# Antibody variants against Arabidopsis protein disulfide isomerase-like 1-5

The target is the thioredoxin domain of protein disulfide isomerase-like 1-5 from Arabidopsis thaliana.

Target sequence: LQEDRPEQQSEAETVSKAQRIVLELNGDYTKRVIDGNEFVMVLGYAPWCARSAELMPRFAEAATALKEIGSSVLMAKIDGDRYSKIASELEIKGFPTLLLFVNGTSLTYNGGSSAEDIVIWVQKKTG

Starting antibody Fv, with the heavy chain (HC) and light chain (LC) each numbered sequentially: VH: QITLKESGPTLVKPTQTLTLTCTVSGFSLTKYLVHWIRQPPGKALEWLGVITSAGNAYYNAAFMSRLTITKDNSKNQVVLTMNNMDPVDTATYYCARLSYEILALDYWGQGTLVTVSS VL: DIQMTQSPSSLSASVGDRVTITCKASQDISKYLAWYQQKPGKAPKLLIYDASTRFTGVPDRFSGSGYGTDFTFTISSLQPEDIATYFCQQYFDFPWTFGQGTKLEIK

Backbone model:
Amino acid sequence: LQEDRPEQQSEAETVSKAQRIVLELNGDYTKRVIDGNEFVMVLGYAPWCARSAELMPRFAEAATALKEIGSSVLMAKIDGDRYSKIASELEIKGFPTLLLFVNGTSLTYNGGSSAEDIVIWVQKKTG
Amino acid sequence: QITLKESGPTLVKPTQTLTLTCTVSGFSLTKYLVHWIRQPPGKALEWLGVITSAGNAYYNAAFMSRLTITKDNSKNQVVLTMNNMDPVDTATYYCARLSYEILALDYWGQGTLVTVSS
Amino acid sequence: DIQMTQSPSSLSASVGDRVTITCKASQDISKYLAWYQQKPGKAPKLLIYDASTRFTGVPDRFSGSGYGTDFTFTISSLQPEDIATYFCQQYFDFPWTFGQGTKLEIK
Repeated sequence: LQEDRPEQQSEAETVSKAQRIVLELNGDYTKRVIDGNEFVMVLGYAPWCARSAELMPRFAEAATALKEIGSSVLMAKIDGDRYSKIASELEIKGFPTLLLFVNGTSLTYNGGSSAEDIVIWVQKKTG
Repeated sequence: QITLKESGPTLVKPTQTLTLTCTVSGFSLTKYLVHWIRQPPGKALEWLGVITSAGNAYYNAAFMSRLTITKDNSKNQVVLTMNNMDPVDTATYYCARLSYEILALDYWGQGTLVTVSS
Repeated sequence: DIQMTQSPSSLSASVGDRVTITCKASQDISKYLAWYQQKPGKAPKLLIYDASTRFTGVPDRFSGSGYGTDFTFTISSLQPEDIATYFCQQYFDFPWTFGQGTKLEIK
């Protein structure tokens, strides 16, 4: 099928669009975001880490799905190598690490790496 | 031209500390990561650790108690220090660059053989 | 740690032969597998990354395939200059680990 229809998106375009809704955190901003929101899920990553690169698109897909169903969770990411002091303070000890902050107190995500697994778990914890 | 070159002693006595320097050219240590890998004679390559562009080091747990990796960005040097050397540490030691975009080791130094013996 | 089991440990082949080397990971590493060529007394050279992508300047006769745990490296038509040891390496998770290598000789 050889169509140039605007409805057909490549996988790369879909993942790129989803990645734009994940908030990138920095050193000074991170604490205010975590403390200022009821639910914040943070992906601690490193740009050189293959496991992080594998998870990032799935995390972004989860963020899109959660937004579509009206979840209040803020989906965010932080480069824990660049911001290693803040990462240590959040108890991000390796990459990738997924934490859900509930009113500033973290819960570690130990589930599967699919977007669906992340969505189900987040809904259980926030719903 | 991207190059990495390992330098340091080729003979070390048991219990002594090994210090190797990787001198790089053609790229910036502020933008690329450098890994240390060794190859014992006739055996598989072993990953020792990495120093990131941000200056953090990460180590293979098997070596982390006696291994330190540091760098000097202005001198284009990455330094490996390994304490308490033992004859089983005899190996060719390599430094290699991580390609940030492809996440693989795209350029390696020629290696330096370090022999640990009495 | 992720173990990489490579086979065969050595092989002999004639110029023009198709050569296949396999690598098995002890756990799912997705696509994050590289293949290297190492000639005697020389540093390793990157040939393939992301399981199947040829590195810049690598001849078309070298290819890779696989995903997850089972990976294959192929030389479609062996040339005399391909005498070397070939090894796989996973870069999915620390510590990075390498296969023990396949020594390739020309008959």

All structures and binding changes here come from a model's predictions, not from measurements.

## LC Phe92 to Asp

What happens when LC Phe92, in CDR-L3, becomes Asp? Computed binding goes down sharply, and the starting design remains the parent sequence.

LC Phe92 rests against target Arg51 and Glu54, and its backbone hydrogen-bonds to that of Arg51. Asp might pair with the arginine, but it removes a broad ring and brings negative charge toward the glutamate. Either cost could matter, though the mutant's placement is too uncertain to tell.

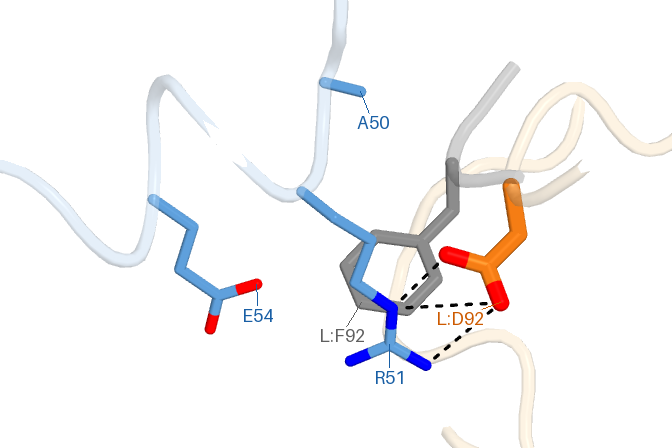
LC Phe92 to Asp beside target Ala50, Arg51 and Glu54, with the old side chain gray, the new one orange and target residues blue. The close-ups each come from a single predicted structure, whose polar contacts are dashed; only those that persist from model to model count as bonds in the text.

## HC Thr52 to Ser

How does the design respond to changing HC Thr52 to Ser in CDR-H2? It is predicted to bind better and becomes the parent sequence.

Both side chains touch target Trp48 and hydrogen-bond to target Asp81, but only Thr also presses against Asp81. Removing its methyl group may ease crowding beside the carboxylate while preserving the useful hydroxyl.

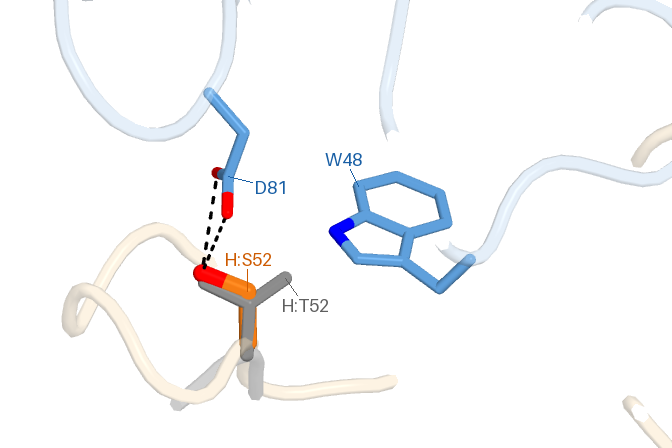
HC Thr52 to Ser, with target Trp48 and Asp81.

## HC Leu98 to Gln

What follows from mutating HC Leu98 to Gln in CDR-H3? Computed binding goes up, and the mutation is carried forward.

Leu only grazes target Trp48, whereas Gln hydrogen-bonds to that residue's backbone. Loops often leave backbone groups available for pairing, and the gain probably comes from offering this one an amide in place of a hydrocarbon.

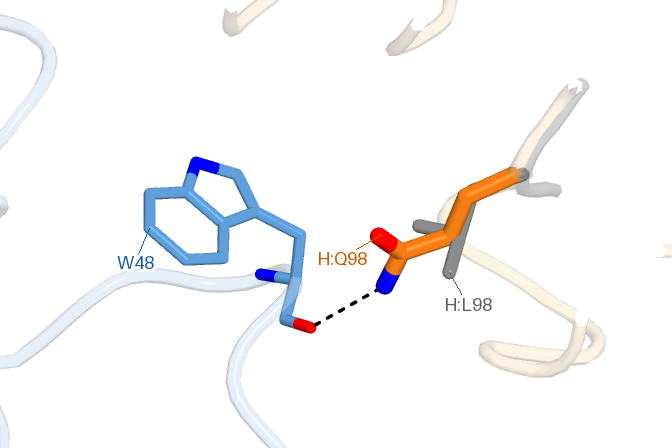
HC Leu98 to Gln, with target Trp48.

## HC Ala54 to Tyr

What does changing HC Ala54 to Tyr do in CDR-H2? The design is expected to be a stronger binder, so Tyr joins the parent sequence.

Ala reaches only target Asp81, while Tyr lies against both Asp81 and Arg82. Covering more of this loop plausibly explains the improvement, although LC Ser30 also picks up packing against target Glu54.

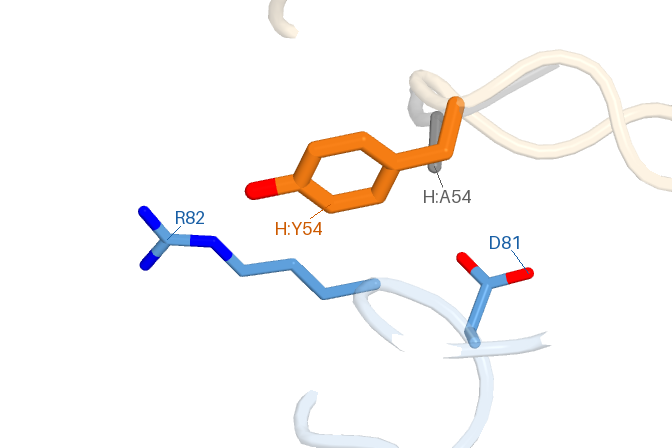
HC Ala54 to Tyr, with target Asp81 and Arg82.

## LC Ser30 to Arg

Does mutating LC Ser30 to Arg in CDR-L1 alter the prediction? The design scores about level with the parent sequence, which keeps Ser.

Arg replaces a hydrogen bond to target Glu54 with a salt bridge, and HC Tyr58 gains packing against target Asp81. The cost of desolvating the charges and ordering a long side chain may cancel the attraction.

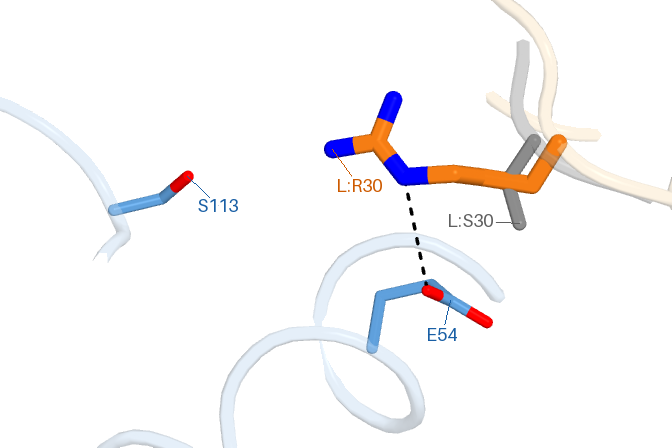
LC Ser30 to Arg, with target Glu54 and Ser113.

## HC Tyr54 to Asp

How does the design fare when HC Tyr54 becomes Asp? It is predicted to bind worse, and Tyr stays.

Asp still touches target Arg82, but its negative charge now sits near target Asp81. Repulsion and the loss of the ring are the likely costs, and added packing between HC Tyr58 and target Asp81 does not make up for them.

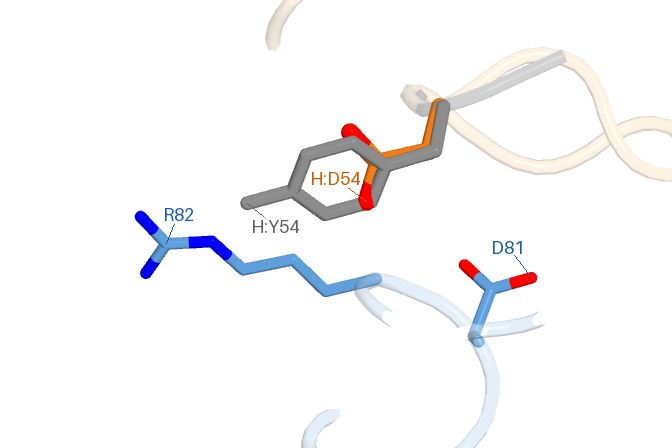
HC Tyr54 to Asp, with target Asp81 and Arg82.

## LC Phe92 to Trp

What is the effect of changing LC Phe92 to Trp? Computed binding is essentially unchanged, so Phe is retained.

In the parent sequence, Phe now covers target Ala50, Arg51 and Glu54. Trp covers the same helical patch without the backbone hydrogen bond to Arg51. Taken with the Asp result, this suggests that a large nonpolar face matters more here than that bond.

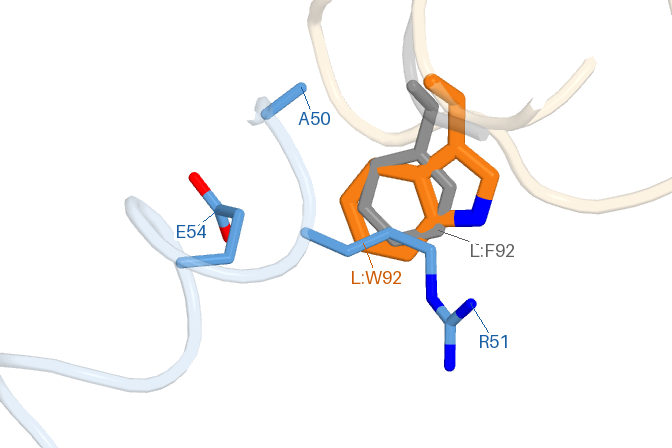
LC Phe92 to Trp, with target Ala50, Arg51 and Glu54.

## LC Ser30 to Thr

Where does mutating LC Ser30 to Thr leave the design? It is predicted to bind about as well as before, and Thr is not adopted.

Thr stays against target Glu54 but loses the hydrogen bond, while HC Tyr58 adds packing against target Asp81. Since Ser, Arg and Thr fare alike, the type of contact made here seems to matter little.

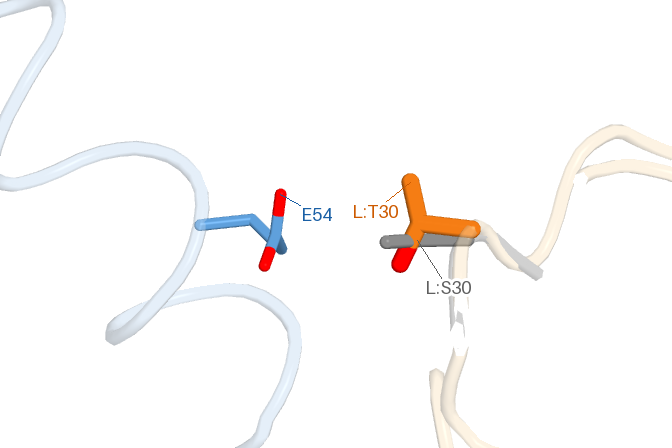
LC Ser30 to Thr, with target Glu54.

## HC Tyr54 to Phe

What if HC Tyr54 becomes Phe? The mutation is predicted to be tolerated, with no clear gain, and the parent sequence stands.

Phe lies against target Asp81 and Arg82 as Tyr does. The hydroxyl therefore looks dispensable, and the ring probably accounts for the advantage over Ala and Asp.

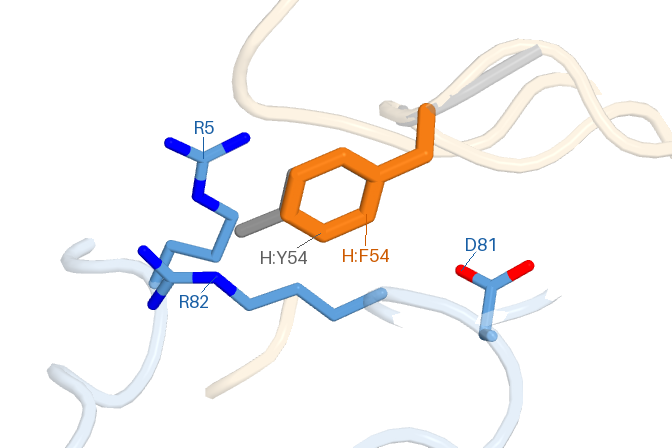
HC Tyr54 to Phe, with the old binder laid onto the new pose beside target Arg5, Asp81 and Arg82.

## LC Asp93 to Asn

What comes of changing LC Asp93 to Asn in CDR-L3? Computed binding holds steady, and Asp remains.

The salt bridge to target Arg51 gives way to a hydrogen bond, with packing preserved, and LC Phe92 loses its backbone bond to the same arginine. A neutral partner apparently serves about as well as a charged one.

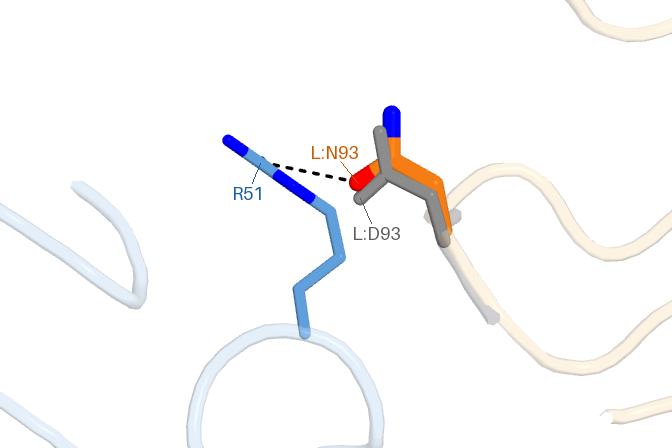
LC Asp93 to Asn, with target Arg51.

## LC Asp93 to Trp

How does the design score when LC Asp93 becomes Trp? It scores neither clearly above nor below the parent sequence, which is kept.

Trp leans on target Arg51 without a salt bridge. LC Phe92 again loses its backbone bond, and HC Tyr58 gains packing against target Asp81. Even a polar bond seems optional at LC position 93.

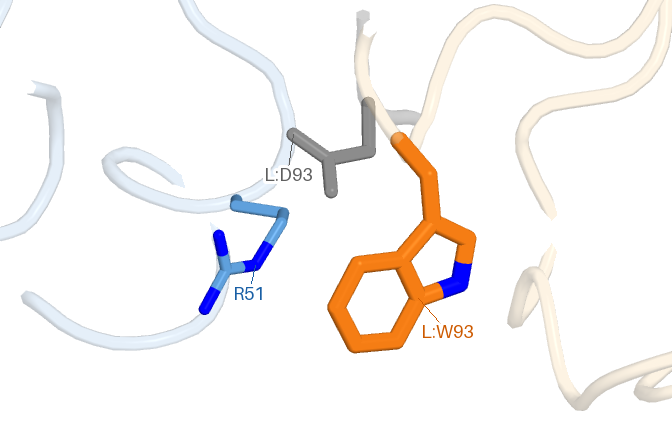
LC Asp93 to Trp, with target Arg51.

## LC Tyr32 to Trp

What results from mutating LC Tyr32 to Trp in CDR-L1? The design is expected to be a comparable binder, and Tyr stays.

Both rings contact target Ala50 and Glu54 and hydrogen-bond to Glu54. Trp also reaches target Ala53, but that extra stretch of helix appears to add little.

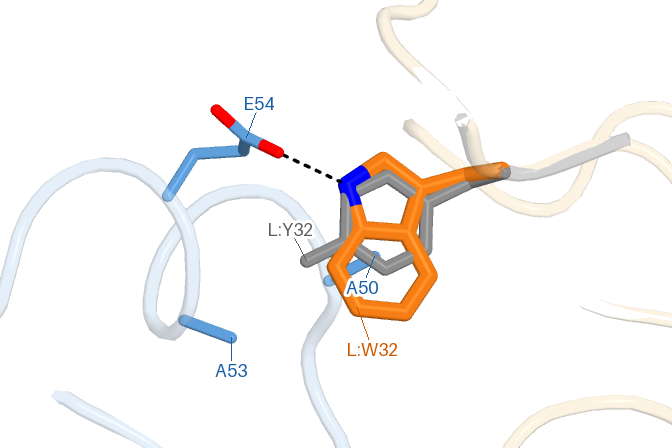
LC Tyr32 to Trp, with target Ala50, Ala53 and Glu54.

## LC Asp93 to Glu

Does changing LC Asp93 to Glu shift the outcome? The mutation is predicted to be tolerated without benefit and is not carried forward.

Glu is one methylene longer and keeps both the packing and the salt bridge with target Arg51. The flexibility of the two side chains probably absorbs the difference.

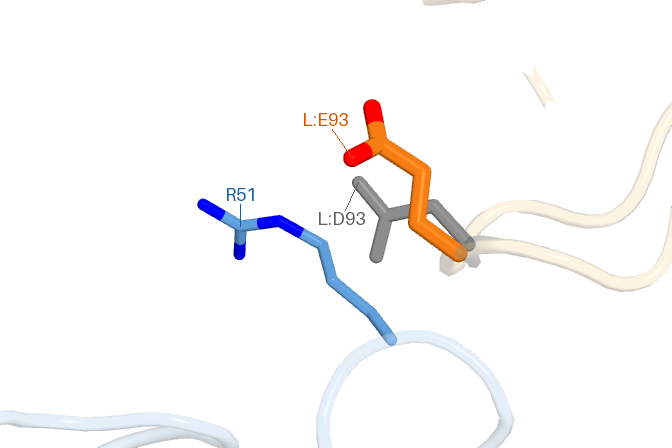
LC Asp93 to Glu, with target Arg51.

## HC Leu33 to Arg

What happens when HC Leu33, in CDR-H1, becomes Arg? Computed binding goes down, so the parent sequence keeps Leu.

Either residue touches target Trp48. With Arg, however, HC Tyr100 loses its contact with that tryptophan, and LC Ser30 no longer packs against target Glu54. A long, charged side chain may unsettle the largely nonpolar cluster around the indole ring.

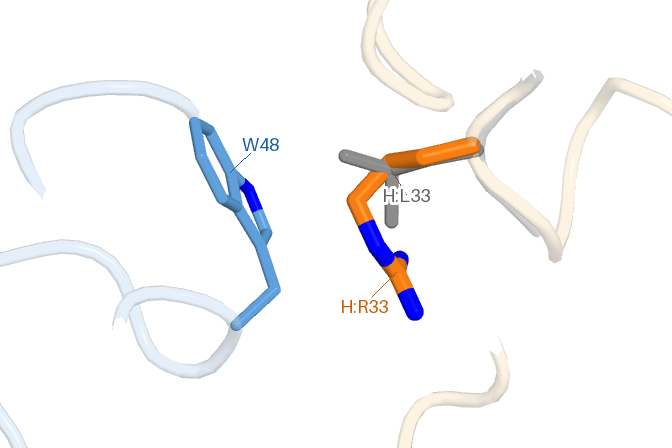
HC Leu33 to Arg, with target Trp48.

## The resulting sequence and its interface

The best design combines HC Thr52 to Ser, HC Leu98 to Gln and HC Ala54 to Tyr, and is predicted to bind far better than the start.

Final sequence: VH: QITLKESGPTLVKPTQTLTLTCTVSGFSLTKYLVHWIRQPPGKALEWLGVISSYGNAYYNAAFMSRLTITKDNSKNQVVLTMNNMDPVDTATYYCARQSYEILALDYWGQGTLVTVSS VL: DIQMTQSPSSLSASVGDRVTITCKASQDISKYLAWYQQKPGKAPKLLIYDASTRFTGVPDRFSGSGYGTDFTFTISSLQPEDIATYFCQQYFDFPWTFGQGTKLEIK

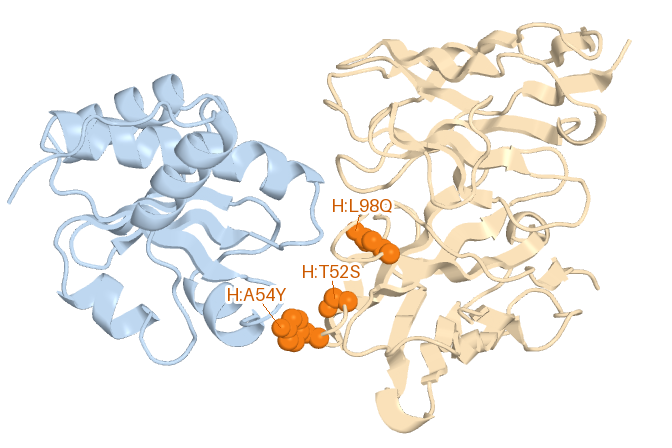
The whole final complex, with the target pale blue, the binder pale orange and the side chains that differ from the start as orange spheres.

Around target Trp48, the predictions favor nonpolar side chains, supplied by HC Leu33, Tyr58, Tyr100 and Leu103 and by LC Phe94, though only HC Leu33 is varied here. They also favor Gln at HC position 98, which bonds to the tryptophan's backbone.

Target Asp81 takes hydrogen bonds from HC Ser52, Asn56 and Tyr58. The preferred choices along this loop are a small hydroxyl side chain at HC position 52 and an aromatic ring, Tyr or Phe, at HC position 54.

The target helix bearing Ala50, Arg51 and Glu54 is met by aromatic rings at LC positions 32 and 92, while LC positions 30 and 93 accept every substitution tried. The predictions argue against replacing packing residues with charged ones: Arg at HC position 33, Asp at HC position 54 and, above all, Asp at LC position 92.